# Designing a minibinder for a Gp4 primase/helicase domain protein

The target is the DNA primase/helicase Gp4 N-terminal Bacteriophage T7-like domain-containing protein from Gammaproteobacteria.

Target sequence: MLGFTLRRKPMSYYKADTVREAANGNWLFILAALAPHLEPALRKPGRHVSCPIHGGKDGFRLFKDAHLTGGGVCNTCGANHDGFELLMWLNNWDFKQCLSEVGDYLGVEKEQHPSINKPLHRHELLSRPKRLFSKSL

Starting binder: QMSKRAIRVHLIIAEVLIEAFESGEITSIDVIRSLIRNTRRGIRESRKHSKLHRKFKRAYRKAKKILKKAKAQ

Computed backbone of the complex, before any changes:
Amino acid sequence: MLGFTLRRKPMSYYKADTVREAANGNWLFILAALAPHLEPALRKPGRHVSCPIHGGKDGFRLFKDAHLTGGGVCNTCGANHDGFELLMWLNNWDFKQCLSEVGDYLGVEKEQHPSINKPLHRHELLSRPKRLFSKSL
Amino acid sequence: QMSKRAIRVHLIIAEVLIEAFESGEITSIDVIRSLIRNTRRGIRESRKHSKLHRKFKRAYRKAKKILKKAKAQ
């Protein structure tokens, strides 16, 4: 654990479109698993309850179509238009972590990082064009 | 592995959706399939909680009847 002070990018990852597609229609169950403290809102989709983040009386609700979208709104904190936004807000996750948690819950197959694993001949390596920008590396 | 609280909330969602389907408020076949998958998961996760386990089995049977009716249309 303490062997790494800097986090290395994993060799596999969740593709956002794949996770989003798998999440459609599952959002109430996803929220139940990953944000069970949302229970008062989950019991009454579309009806107002206390905000899970700032509190208050009854300023928060899930959208009536949250079973499809996973979205909700707090009159004070603002709207989260889908379940990824809502989970990121509820759990203080960035998008990458949210994809990982949702993908793990759903059992989505991961993609491999595109690596140029060419069993290259030495001459071909010498002739390869320089990468234009390597931010993706 | 889900916590007992997450398992209980999972059952609440299944029951809310079953009522919505039985009232005709929701008709999407993708949501019915999600309901079946998630009630089956709830059966697996609730084995240590006999009352929840029985309720998940009942919810699963209702979800399968809903799917059968939806496919017959």
């Amino acid at each position: 654990m303490l062997g790494f002070t800097l986090r290395r990018k994993p060799m596999s990852y969740y593709k956002a479109d794949t996770v989003r597609e798998a999440a459609n229609g599952n959002w109430l169950f996803i929220l139940a698993a990953l944000a069970p403290h949302l229970e008062p809102a989950l019991r009454k989709p579309g009806r107002h309850v206390s905000c899970p983040i700032h509190g208050g009386k009854d300023g928060f609700r899930l959208f009536k179509d949250a079973h499809l979208t996973g979205g909700g709104v707090c009159n004070t904190c603002g709207a989260n238009h889908d379940g990824f936004e809502l989970l990121m807000w509820l759990n203080n996750w960035d998008f990458k972590q949210c994809l990982s948690e949702v993908g793990d819950y759903l059992g989505v197959e991961k993609e491999q990082h595109p690596s140029i694993n060419k069993p290259l001949h030495r001459h071909e390596l010498l002739s390869r064009p320089k990468r234009l920008f390597s931010k993706s590396l | 592995q889900m916590s007992k609280r997450a398992i209980r909330v999972h059952l609440i969602i299944a029951e809310v959706l079953i009522e919505a389907f039985e009232s005709g408020e929701i008709t999407s076949i993708d949501v019915i399939r999600s309901l079946i998958r998630n009630t089956r998961r709830g059966i697996r996760e609730s084995r240590k909680h006999s009352k929840l386990h029985r309720k998940f089995k009942r919810a699963y049977r209702k979800a399968k009847k809903i799917l059968k009716k939806a496919k017959a249309q």

All structures and binding effects here are computed, not measured.

## Candidate 1

Problem: In binder helix 2, Val31 grazes target His67 and Leu68, while Asn38 hydrogen-bonds to target Asn26 and Tyr105 and rests on Phe29. How does Val31→Ile/Asn38→Asp compare with the parent, the best design so far?

Solution: It probably underperforms badly, and no reliable pose emerges. Aspartate cannot donate hydrogen bonds as asparagine does, though either mutation could be responsible.

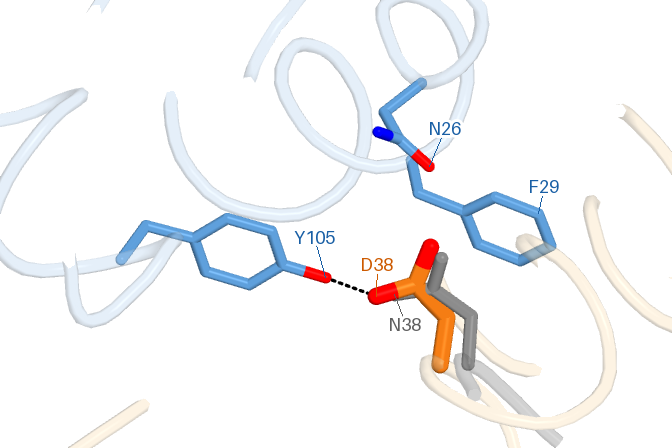
Asn38→Asp beside target Asn26, Phe29 and Tyr105, with the old side chain gray, the new one orange and target residues blue. Only one of the repeated predictions is pictured each time, with dashes for its possible hydrogen bonds; the discussion ignores those that don't recur across predictions.

## Candidate 2

Problem: In binder helix 1, Ala6 touches target Ala33 and Pro36, and Leu17 touches Phe29. Say we introduce Ala6→Gly/Leu17→Lys: gain, loss or no real change?

Solution: A large predicted loss, with no dependable pose. Glycine may loosen the helix, and lysine brings charge to a nonpolar contact.

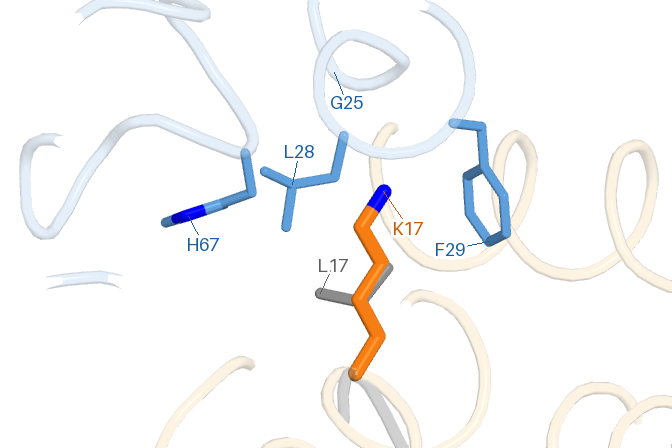
Leu17→Lys, overlaid on the parent's pose, near target Leu28, Phe29 and His67.

## Candidate 3

Problem: Binder Ile13, in helix 1, sits against target Leu28, Phe29 and Leu42, and Leu17 shares Phe29. Is binding worse after Ile13→Arg/Leu17→Ile?

Solution: Yes, it is predicted to be far worse, and the placement is uncertain. Burying arginine in this hydrophobic patch is a plausible cause, though untested alone.

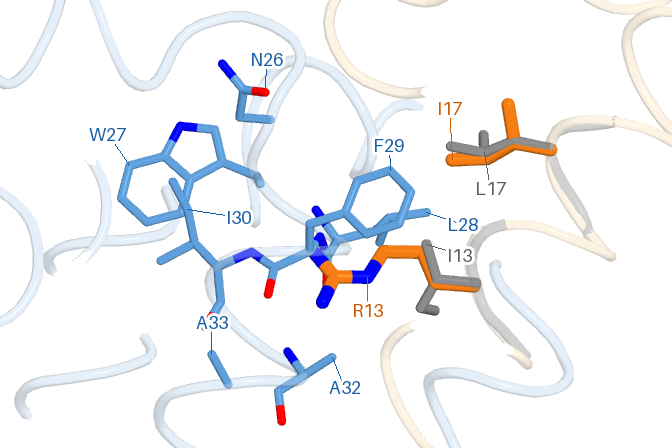
Ile13→Arg/Leu17→Ile, overlaid on the parent's pose, near target Leu28, Phe29 and Ala32.

## Candidate 4

Problem: Binder Ile12, in helix 1, lies against target Glu39 and Arg43. Is Ile12→Pro an upgrade?

Solution: No, it is a predicted sideways move, so the parent stays. Proline keeps only the Arg43 contact, while binder His10 gains a hydrogen bond to target Tyr105. The contacts do not explain why a usual helix breaker is tolerated.

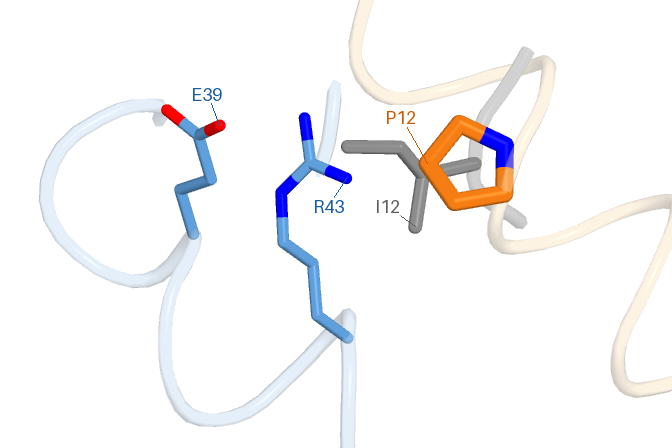
Ile12→Pro beside target Glu39 and Arg43.

## Candidate 5

Problem: Binder Ala14 and Leu17 both meet target Phe29 from helix 1. Is Ala14→Lys/Leu17→Met positive, negative or null for affinity?

Solution: Strongly negative, most likely, with no convincing pose. Methionine resembles leucine, so suspicion falls on the long, charged lysine crowding Phe29.

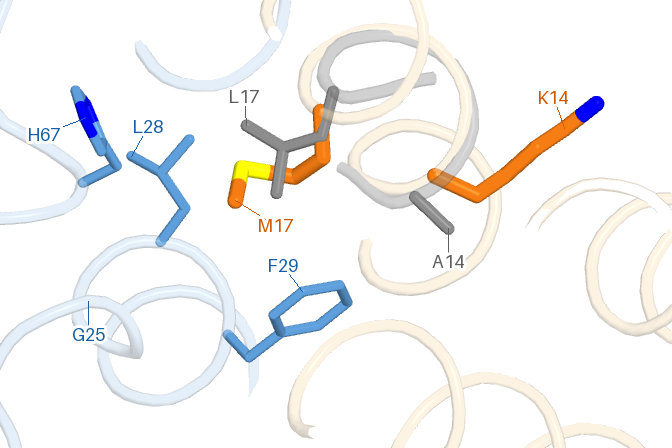
Ala14→Lys/Leu17→Met near target Leu28, Phe29 and His67.

## Candidate 6

Problem: Binder Leu17 leans on target Phe29. How does Leu17→Phe alone compare with the parent?

Solution: It probably underperforms. The ring reaches target Leu28 and His67 as well as Phe29, but binder Ile12 loses Glu39 and Val16 loses Pro45. The added bulk may nudge helix 1 away.

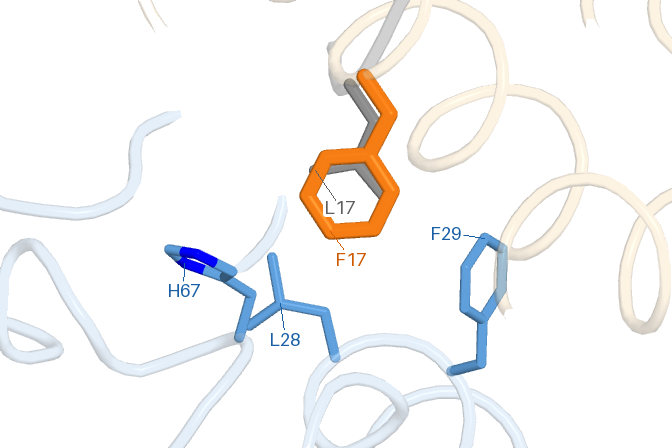
Leu17→Phe beside target Leu28, Phe29 and His67.

## Candidate 7

Problem: Say we make Leu17→Val at that same contact with target Phe29. Gain, loss or no real change?

Solution: No real change is predicted, and leucine stays. Valine only brushes target Leu28 and Phe29, while binder His10 gains contacts with Phe29, Ala32 and Ala33. Position 17 seems to accept shrinking more readily than growing.

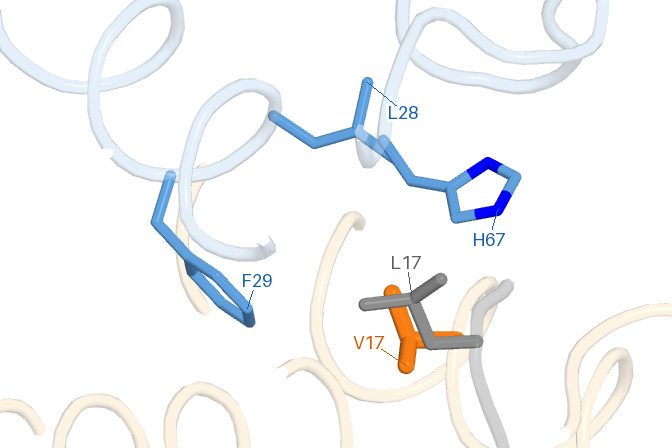
Leu17→Val beside target Leu28, Phe29 and His67.

## Candidate 8

Problem: Binder Ile12 touches the charged target residues Glu39 and Arg43. Is binding worse after Ile12→Gln?

Solution: No, it is predicted to be about the same, and isoleucine stays. Glutamine hydrogen-bonds to Arg43, but binder Arg8 now sits near that like charge and some helix 1 packing disappears. These effects may cancel.

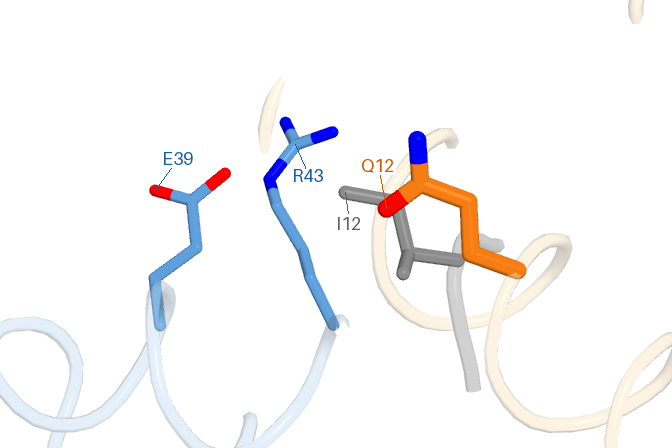
Ile12→Gln beside target Glu39 and Arg43.

## Candidate 9

Problem: Binder Arg41, in helix 2, lies on target Tyr105 and hydrogen-bonds to its backbone, while Lys51, in helix 3, has no lasting target contact. Is Arg41→Leu/Lys51→Arg an upgrade?

Solution: Yes, it is a predicted upgrade and becomes the parent. Leu41 only skims Tyr105, and Arg51 stays clear of the target. Binder His10, however, gains packing against Ala32 and Ala33 and a hydrogen bond to Tyr105. Helix 1 may seat better, but neither mutation can be credited alone.

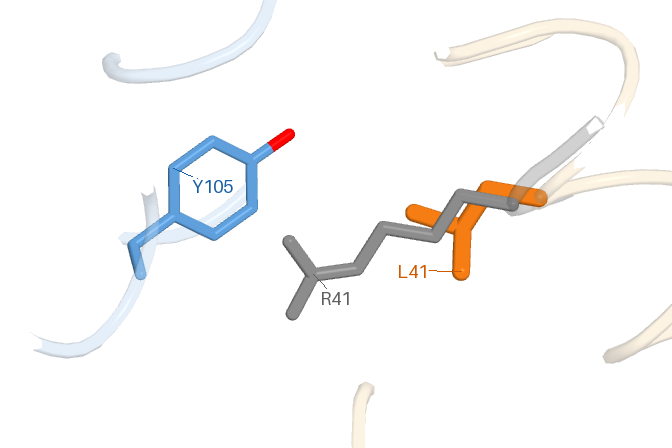
Arg41→Leu beside target Tyr105.

## Candidate 10

Problem: Binder Ser34, in helix 2, hydrogen-bonds to target Asn26 and the Gly25 backbone. Is Ser34→Thr positive, negative or null for affinity?

Solution: Strongly negative, most likely. Threonine keeps the Asn26 bond and touches Phe29, but loses the Gly25 bond, and binder His10 leaves Ala32 and Ala33. The extra methyl group apparently spoils a close fit against the target loop.

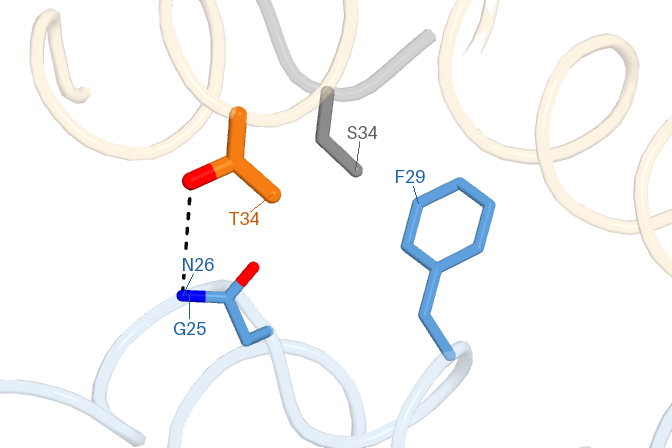
Ser34→Thr beside target Gly25, Asn26 and Phe29.

## Candidate 11

Problem: Binder Leu35, in helix 2, has only glancing contact with target Phe29. How does Leu35→Val compare with the parent?

Solution: It probably underperforms. Valine packs against Phe29, but the pose shifts, and binder Arg5, Val9 and His10 lose target Pro36, Ala32 and Ala33, respectively. Leucine may help hold the two helices in position.

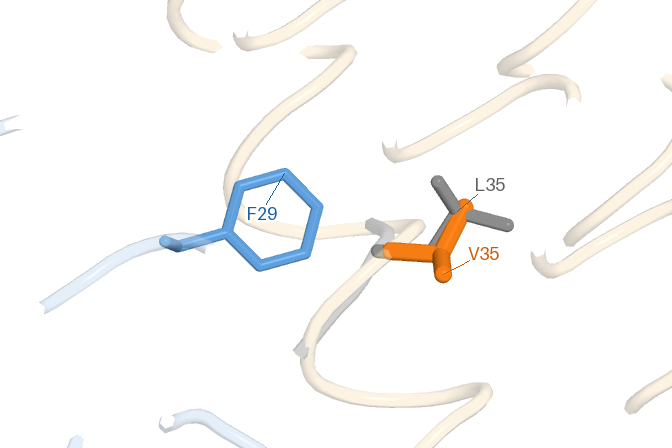
Leu35→Val beside target Phe29.

## Candidate 12

Problem: Binder Arg5, in helix 1, touches target Pro36 and forms a salt bridge with Glu39, while Ser34 bonds to Gly25 and Asn26. Say we introduce Arg5→Lys/Ser34→Ala: gain, loss or no real change?

Solution: A predicted loss. Lysine keeps the salt bridge but leaves Pro36. Alanine touches Gly25 and Asn26 without bonding to them, so the missing hydroxyl may contribute.

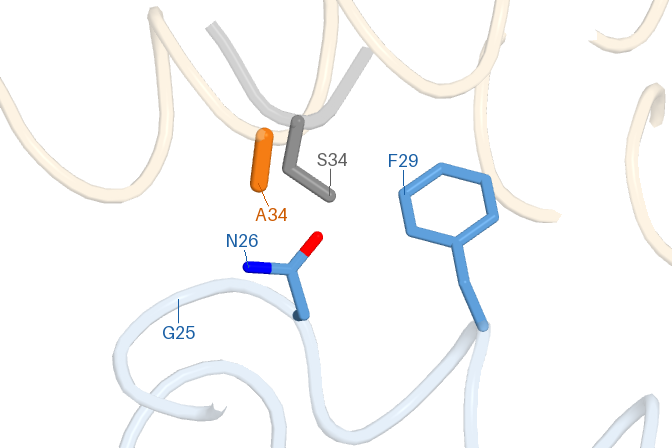
Ser34→Ala beside target Gly25, Asn26 and Phe29.

## Candidate 13

Problem: Binder His10, in helix 1, touches target Phe29, Ala32 and Ala33 and hydrogen-bonds to Tyr105. Is binding worse after His10→Val?

Solution: No, it is predicted to be far better, and this becomes the parent. Valine gives up the hydrogen bond but keeps the packing. Binder Met2 gains target Tyr105, Arg5 gains His37 and Val9 gains Pro36, although the Glu39 salt bridge goes. A compact hydrophobic group probably suits this nonpolar patch better than a polar ring.

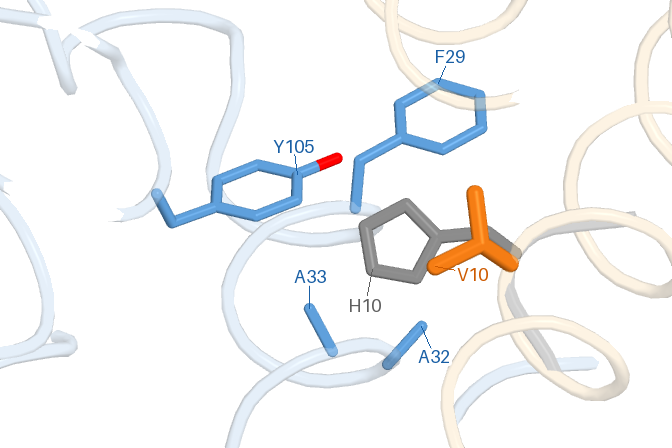
His10→Val, with the old binder overlaid on the new pose, beside target Phe29, Ala32, Ala33 and Tyr105.

## Candidate 14

Problem: Binder Asn38 bridges target Asn26 and Tyr105 with hydrogen bonds, and Leu41 now rests on Tyr105. Is Asn38→Gln/Leu41→Phe an upgrade?

Solution: No, it is a predicted downgrade. Glutamine keeps the Tyr105 bond but not the Asn26 one, phenylalanine turns to target Arg131 and Leu132, and binder Arg37 loses Leu106. Either larger side chain could be unsettling helix 2.

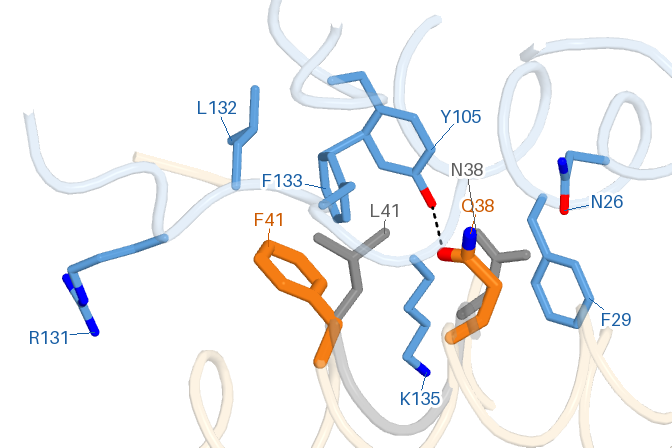
Asn38→Gln/Leu41→Phe near target Asn26, Tyr105, Arg131 and Leu132.

## Candidate 15

Problem: Binder Ala6 sits against target Ala33. Is Ala6→Val positive, negative or null for affinity?

Solution: Strongly negative, most likely. Valine adds a contact with target Pro36, but binder Met2 loses Ala33 and Tyr105, and Val10 loses Ala32. The branched side chain seems to wedge this end of helix 1 away.

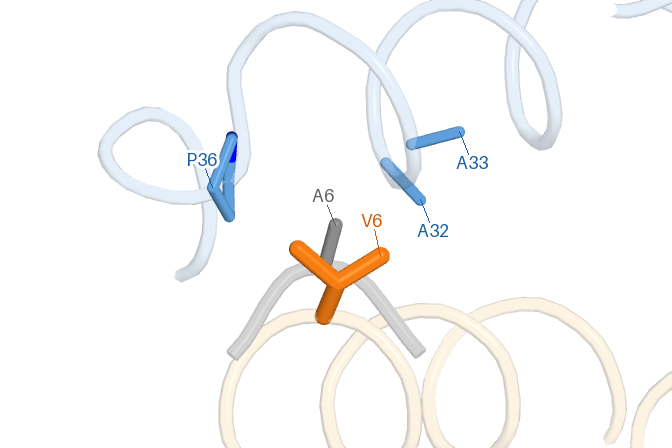
Ala6→Val beside target Ala32, Ala33 and Pro36.

## Candidate 16

Problem: Binder Leu35 grazes target Phe29, and Leu41 touches Tyr105. How does Leu35→Phe/Leu41→Glu compare with the parent?

Solution: It probably underperforms badly. Phe35 meets Phe29, but Glu41 finds no stable partner, and binder Met2 and Arg37 lose target Tyr105 and Leu106, respectively. Bulk at 35 and lost packing at 41 could both matter.

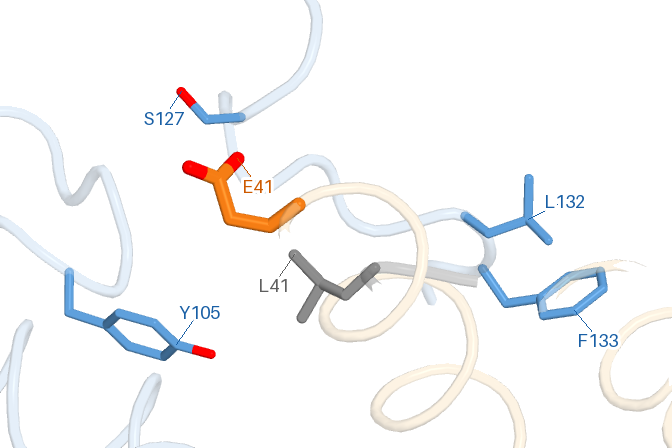
Leu41→Glu near target Tyr105, Leu132 and Phe133.

## Candidate 17

Problem: Binder Val9, in helix 1, nestles among target Ala32, Pro36 and Glu39. Say we introduce Val9→Phe: gain, loss or no real change?

Solution: A predicted loss. The ring keeps Ala32 and Glu39 but misses Pro36, and binder Arg5 loses target His37. The site appears too shallow for phenylalanine.

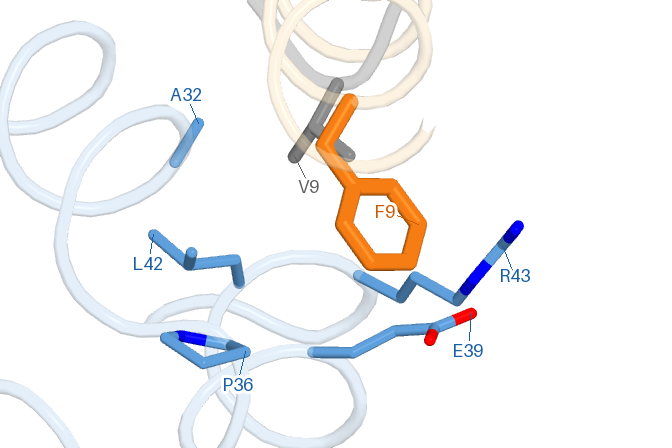
Val9→Phe beside target Ala32, Pro36 and Glu39.

## Candidate 18

Problem: Binder Arg8, in helix 1, lightly touches target Glu39, as Leu35 does Phe29. Is binding worse after Arg8→Ala/Leu35→Phe?

Solution: Yes, it is predicted to be far worse. Ala8 has no steady contact, while Phe35 again packs against Phe29. Both candidates carrying Phe35 fare badly, which implicates its bulk without isolating it.

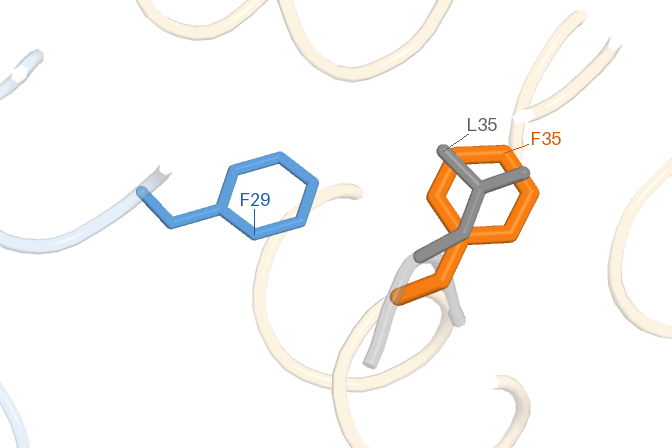
Leu35→Phe beside target Phe29.

## What this target wants

The best design is candidate 13, carrying His10→Val/Arg41→Leu/Lys51→Arg. Its modelled interface is confident, and it is predicted to bind far better than the start.

Final binder: QMSKRAIRVVLIIAEVLIEAFESGEITSIDVIRSLIRNTRLGIRESRKHSRLHRKFKRAYRKAKKILKKAKAQ

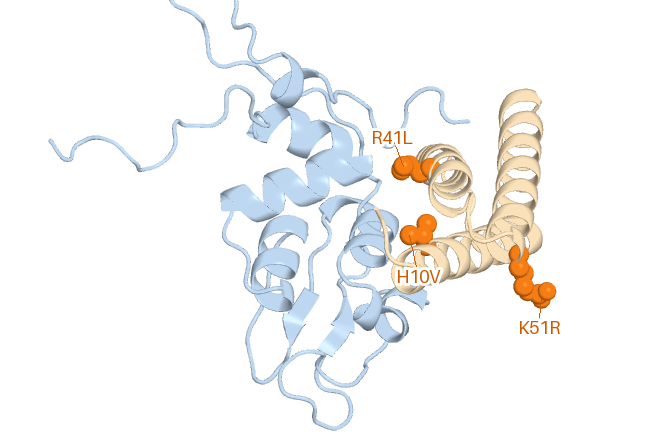
The final complex, with the target pale blue, the binder pale orange and the mutated side chains as orange spheres.

The predictions favor compact, nonpolar side chains along binder helix 1. Ala6, Val9 and Val10 fit the target surface around Ala32, Ala33 and Pro36, while Val10, Ile13, Ala14 and Leu17 surround Phe29. Valine at 10 gives the clearest gain, and position 12 is comparatively tolerant.

On binder helix 2, they favor short polar residues: Ser34 bonding to target Gly25 and Asn26, and Asn38 linking Asn26 with Tyr105. Leucine is preferred at 35 and, on evidence from paired mutations, at 41.

They argue against extra bulk at binder positions 6, 9, 17 and 34 and, less certainly, against a ring at 35 or charge around target Phe29. An added contact tends not to pay when it disturbs the seating of helix 1.